# Tuning a nanobody against a Clostridium VOC family protein

A phenylalanine in a loop stands out at this site on a VOC family protein from Clostridium, an aromatic ring on a surface rich in glutamates and lysines. The binder is a nanobody, and both chains are numbered sequentially, without an antibody numbering scheme.

Target: MENMKKPTFSLSHVGINSENIEKAKNTATLLANLFDFEQNETEISIFVEKCVEVMKHKGFGTYGHIGFYTENVGDSMKYLKEKGIKFDFESAKYNDNNELILIYMEEEISGFAIHLTSKK

Starting nanobody: QVQLVESGGGLVQAGGSLRLSCAASGSTSRINSMGWYRQAPGKQRDFLAVIWRDGDADYADSVKGRFTISRDNAKNTAYLQMNSLKVEDTAVYYCAADLPGSSHFDYWGQGTQVTVSS

Every structure and outcome here comes from a computational prediction, not an experiment. Each variant is built on and compared with the reference, meaning the best design so far.

## Ser103Leu

This CDR3 swap is expected to give a much weaker binder. Ser103 hydrogen-bonds to target Glu53 and, through its backbone, Thr42, while resting against target Phe47. Leucine has no hydroxyl and only grazes the surface here. The binder's His104 also loses target Thr42 and Glu43, suggesting that the disturbance spreads along the loop.

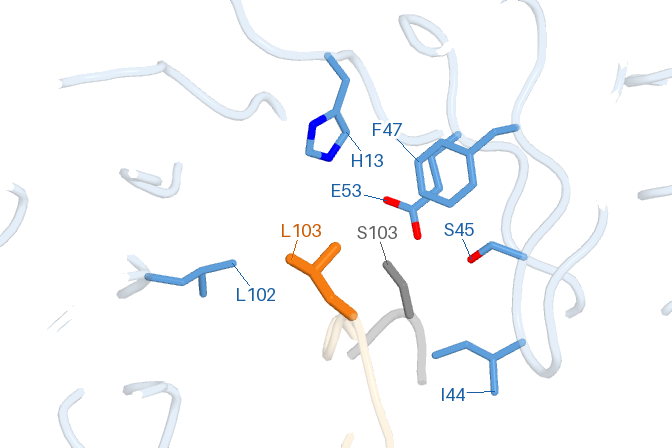
Ser103Leu near target Phe47, Glu53 and Leu102, with the old side chain gray, the new one orange and target residues blue. Dashes in these pictures mark polar contacts in a single prediction; the discussion ignores those that don't recur across predictions.

## Ser103Asp

With aspartate at the same position, the nanobody is less likely to bind, by the model. Contact with target Phe47 survives, but a carboxylate now faces target Glu53 where a hydrogen bond used to be. Repulsion is a plausible cost, and the binder's His104 again loses its partners.

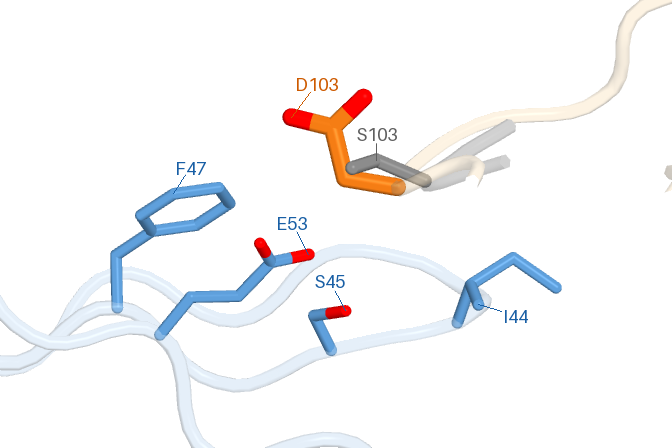
Ser103Asp beside target Phe47 and Glu53.

## Trp52Phe, Pro100Ser and Phe105Asp

Together these are expected to make a weaker binder. In CDR2, Phe52 keeps the tryptophan's contacts with target Ile21, Ile44, Lys56 and His57. In CDR3, Ser100 adds a backbone hydrogen bond to target Phe60. Asp105, however, replaces a ring lying against target Glu43 and Ile44 with a negative charge near Glu43. That looks the likeliest culprit, though it is not tested alone.

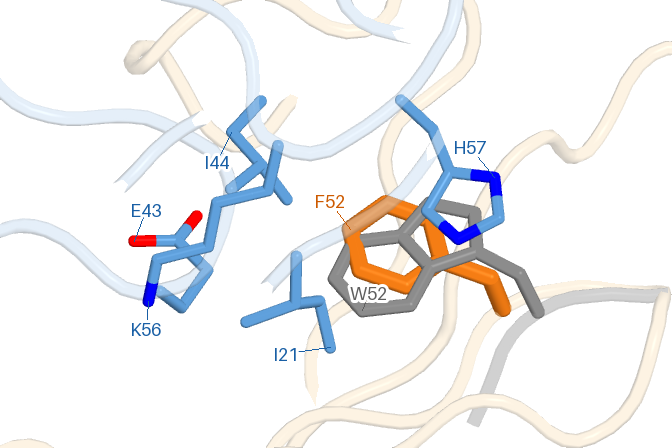
Trp52Phe among target Ile21, Ile44, Lys56 and His57.

## Asp56Ser, Ser102Asn and Ser103Asp

The model makes this variant far less likely to bind. It finds no reliable placement, so the new contacts are unknown. In the reference, CDR2's Asp56 bonds to the backbone of target Ile21, and CDR3's Ser102 to target Lys93. Disturbing both may compound the cost already seen for Asp103.

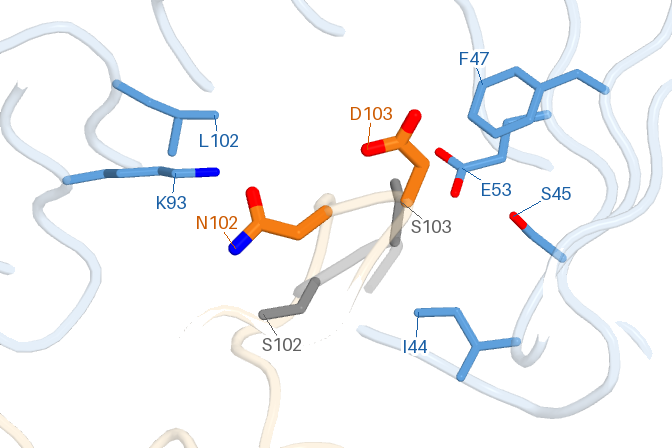
Ser103Asp and Ser102Asn, with target Phe47, Glu53 and Lys93.

## Trp52Phe

Alone, this swap is expected to produce a stronger binder, and it becomes the reference. The smaller ring touches the same target residues, while Arg30 in CDR1 gains a hydrogen bond to the backbone of target Glu90. The local contacts do not explain the gain. It does suggest that the earlier triple's trouble lay in CDR3.

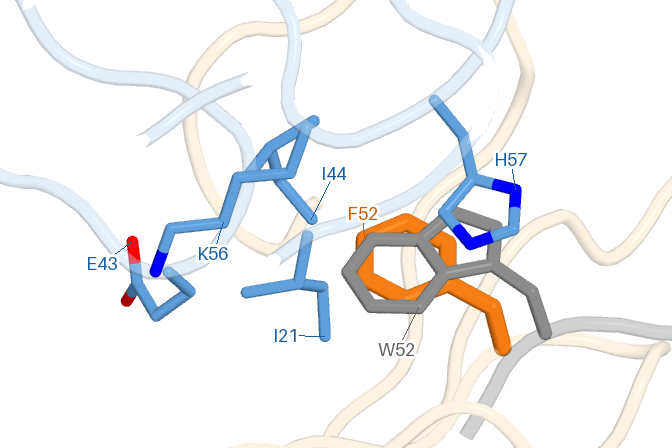
Trp52Phe with target Ile21, Ile44, Lys56 and His57.

## Phe52Trp, Pro100Gly and Asp106Ser

This combination is more likely to bind, by the model, and takes over as the reference. Tryptophan returns, now without touching target Ile44. Gly100 trades proline's packing against target Phe60 for a backbone-to-backbone hydrogen bond, plausibly because glycine has the amide hydrogen that proline lacks. Ser106 gives up a salt bridge to target Lys93.

Elsewhere, the binder's Gln1 and Ser27 bond to target Glu90, and its Arg30 pairs with target Asp88. No single swap can claim the gain.

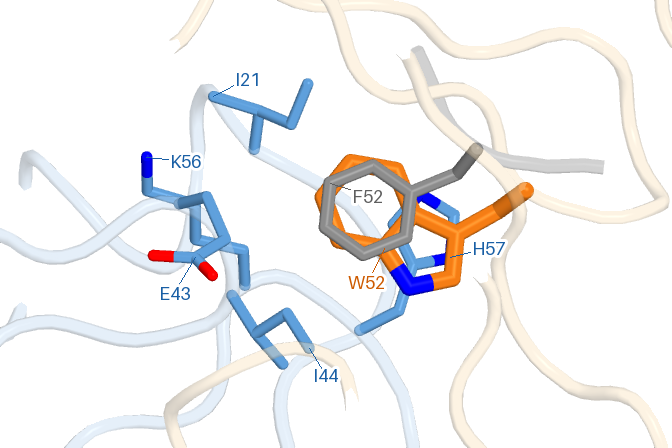
Phe52Trp beside target Ile21, Lys56 and His57.

## Ser27Ala, Leu99Gln and Ser103Lys

A much weaker binder is expected from these swaps. Ala27 in CDR1 cannot keep serine's hydrogen bond to target Glu90. Gln99 in CDR3 still meets target Phe60, but exchanges leucine's packing against Glu90 for a bond to its backbone. Lys103 retains target Phe47, loses Thr42 and forms no salt bridge with Glu53. The damage may be shared.

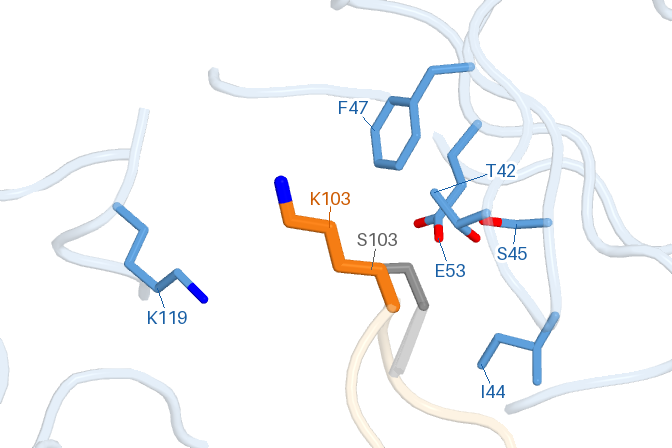
Ser103Lys near target Thr42, Phe47 and Glu53.

## Ser27Asp and Leu99Ser

By the model, this pair makes binding less likely. Asp27 puts a like charge beside target Glu90 in place of a hydrogen bond. Ser99, much shorter than leucine, leaves Glu90 and hardly reaches target Phe60. The binder's Gln1 and Tyr107 also let go of Glu90, so that whole patch appears to loosen.

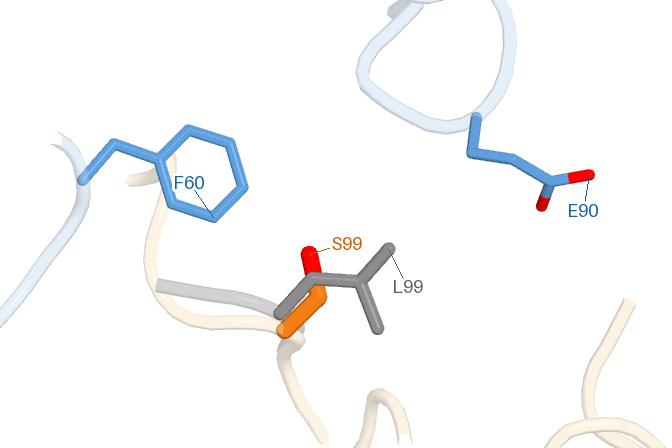
Leu99Ser with target Phe60 and Glu90.

## Ser27Gly and Gly101Asp

The result is expected to be a weaker binder. Asp101 in CDR3 gains a salt bridge to target Lys93 and contacts with target Phe60, Ser91 and Tyr104, replacing glycine's backbone bond to Tyr104. But Gly27 loses target Glu90, and the binder's Leu99 and Ser102 lose target Phe60 and Lys93 respectively. The new contacts may simply displace useful ones.

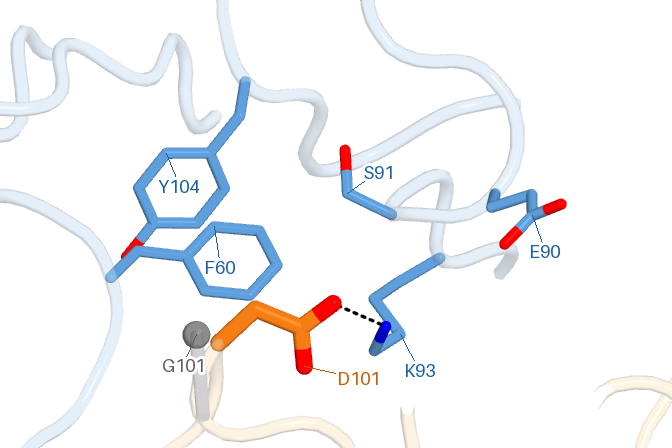
Gly101Asp among target Phe60, Ser91, Lys93 and Tyr104.

## Leu99Phe

Predicted binding is about the same, so the reference keeps leucine. Phenylalanine lies against target Phe60 and Glu90 just as leucine does. Either large hydrophobic side chain seems to serve.

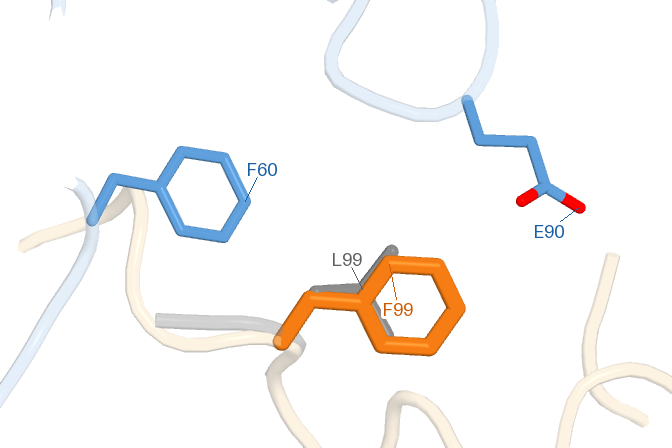
Leu99Phe against target Phe60 and Glu90.

## Trp52Tyr

This variant is about as likely to bind as the reference, by the model, and is not kept. Tyrosine holds target Ile21 and His57 but loses Lys56, while the binder's Asp54 gains a hydrogen bond to His57. The patch appears to tolerate different aromatic rings.

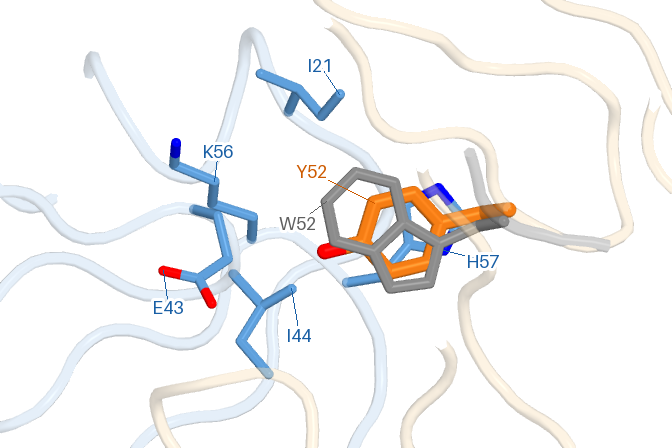
Trp52Tyr near target Ile21, Lys56 and His57.

## Arg30Pro

Proline here is expected to make a weaker binder. Arg30 forms salt bridges with target Asp88 and Glu90, whereas Pro30 makes no lasting contact. The binder's Thr28 and Ser29 pick up hydrogen bonds to Glu90, but these apparently cannot replace a positive charge between acidic side chains.

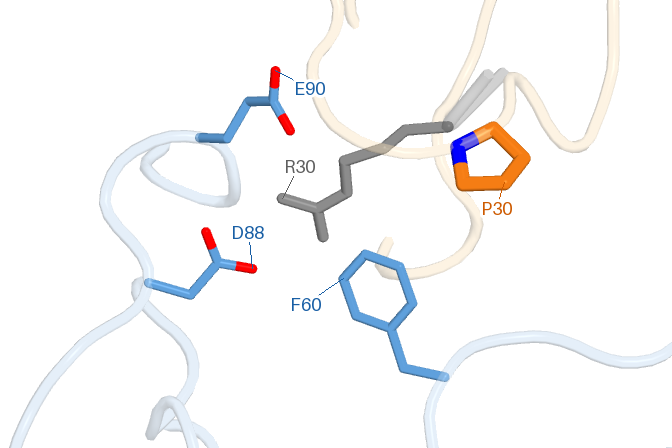
Arg30Pro with target Asp88 and Glu90.

## Leu99Phe and Phe105Pro

Binding becomes less likely, by the model. Phe99 keeps leucine's contacts and is neutral alone, which points to Pro105. Phe105 sits against target Glu43 and Ile44, with a backbone hydrogen bond to Glu43. Proline loses all of this and bonds through its backbone to target Lys93 instead, suggesting a rearranged CDR3.

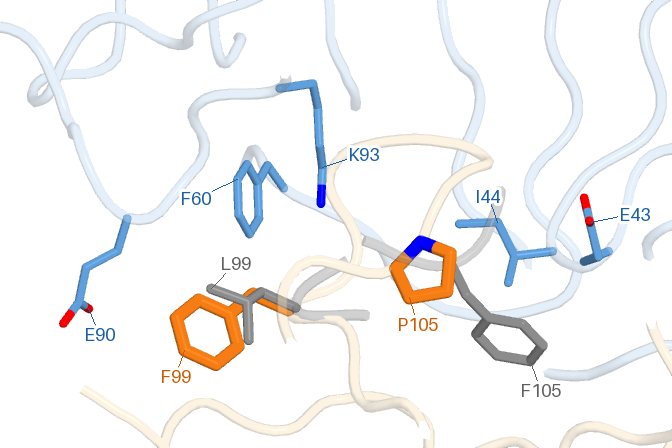
Leu99Phe and Phe105Pro, with target Glu43, Ile44, Phe60, Glu90 and Lys93.

## His104Asn and Tyr107Asn

These CDR3 swaps are expected to leave a far weaker binder. His104 contacts target Thr42 and hydrogen-bonds to Glu43, but the smaller asparagine only brushes them. Asn107 loses tyrosine's bond to the backbone of target Glu90. The loop probably loses support on both sides, though the two effects cannot be separated.

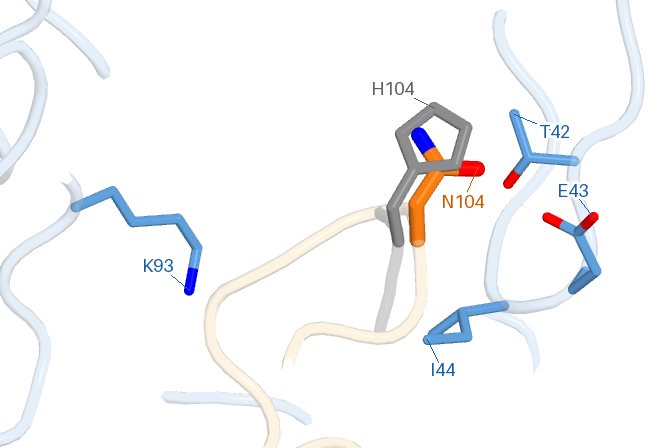
His104Asn near target Thr42, Glu43 and Ile44.

## Asp58Glu and Ser103Leu

This pair is expected to be a stronger binder and becomes the reference. In CDR2, the longer Glu58 preserves aspartate's salt bridges to target Lys25 and Lys56, its contact with Ile21 and its closeness to the like-charged Glu41. Leu103 leaves target Thr42 and Phe47 to nestle against Leu102 and Lys119. The binder's Asp98 now pairs with target Lys93, and its Ser102 bonds to target His13.

Ser103Leu alone is very costly in the starting design, so context matters. Gly100 and Ser106 may let the loop settle where leucine fits, or Glu58 may supply the gain. No variant distinguishes these explanations.

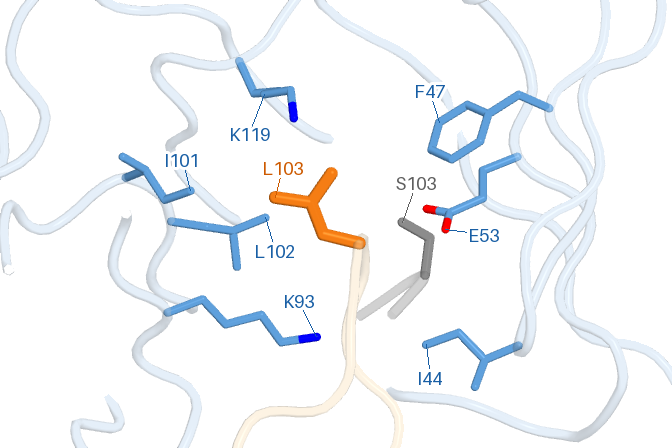
Ser103Leu with target Phe47, Leu102 and Lys119.

## Ser27Pro, Asp56Glu and Leu99Val

The model finds this variant much less likely to bind. Glu56 reproduces aspartate's contacts with target Ile21 and His57. Pro27 loses the hydrogen bond to target Glu90, and the shorter Val99 keeps target Phe60 but no longer reaches Glu90. The contacts point to that patch, although Glu56 is not tested separately.

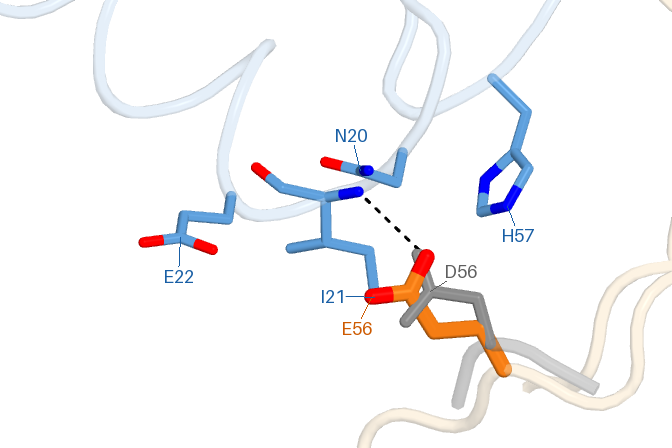
Asp56Glu beside target Ile21 and His57.

## What this target wants from a binder

The best design is the Asp58Glu and Ser103Leu variant, which also carries Pro100Gly and Asp106Ser. It is expected to be a much stronger binder than the start, and its predicted interface is confident.

Final nanobody: QVQLVESGGGLVQAGGSLRLSCAASGSTSRINSMGWYRQAPGKQRDFLAVIWRDGDAEYADSVKGRFTISRDNAKNTAYLQMNSLKVEDTAVYYCAADLGGSLHFSYWGQGTQVTVSS

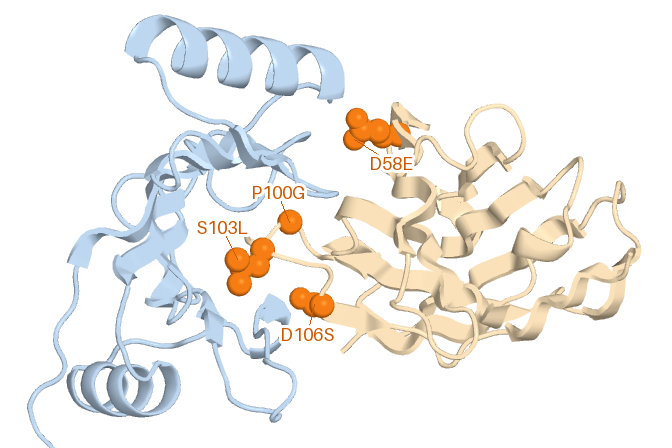
The final complex, with the target pale blue, the binder pale orange and side chains that differ from the start as orange spheres.

Around target Asp88 and Glu90, the predictions favor a positive charge at binder position 30 and a small hydrogen-bond donor at 27, with Tyr107 reaching the Glu90 backbone. Every variant replacing Ser27 fares worse, though each carries other swaps. Target Phe60 suits leucine or phenylalanine at binder position 99, next to a Gly100 whose backbone can bond to it.

Around target Ile21 and His57, the predictions favor an aromatic ring at binder position 52 and retain Asp56. An acidic residue at binder position 58 pairs with target Lys25 and Lys56.

In the final CDR3, Asp98 and His104 engage target Lys93, Ser102 bonds to target His13 and Glu53, and Phe105 covers target Ile44. Leucine at binder position 103 is favored only alongside the other retained swaps.

The predictions argue against placing acids beside target Glu43, Glu53 or Glu90, putting proline at binder positions 30 or 105, and shrinking binder residues 99, 104 or 107. Several of those warnings rest on combined swaps, so they remain inferences.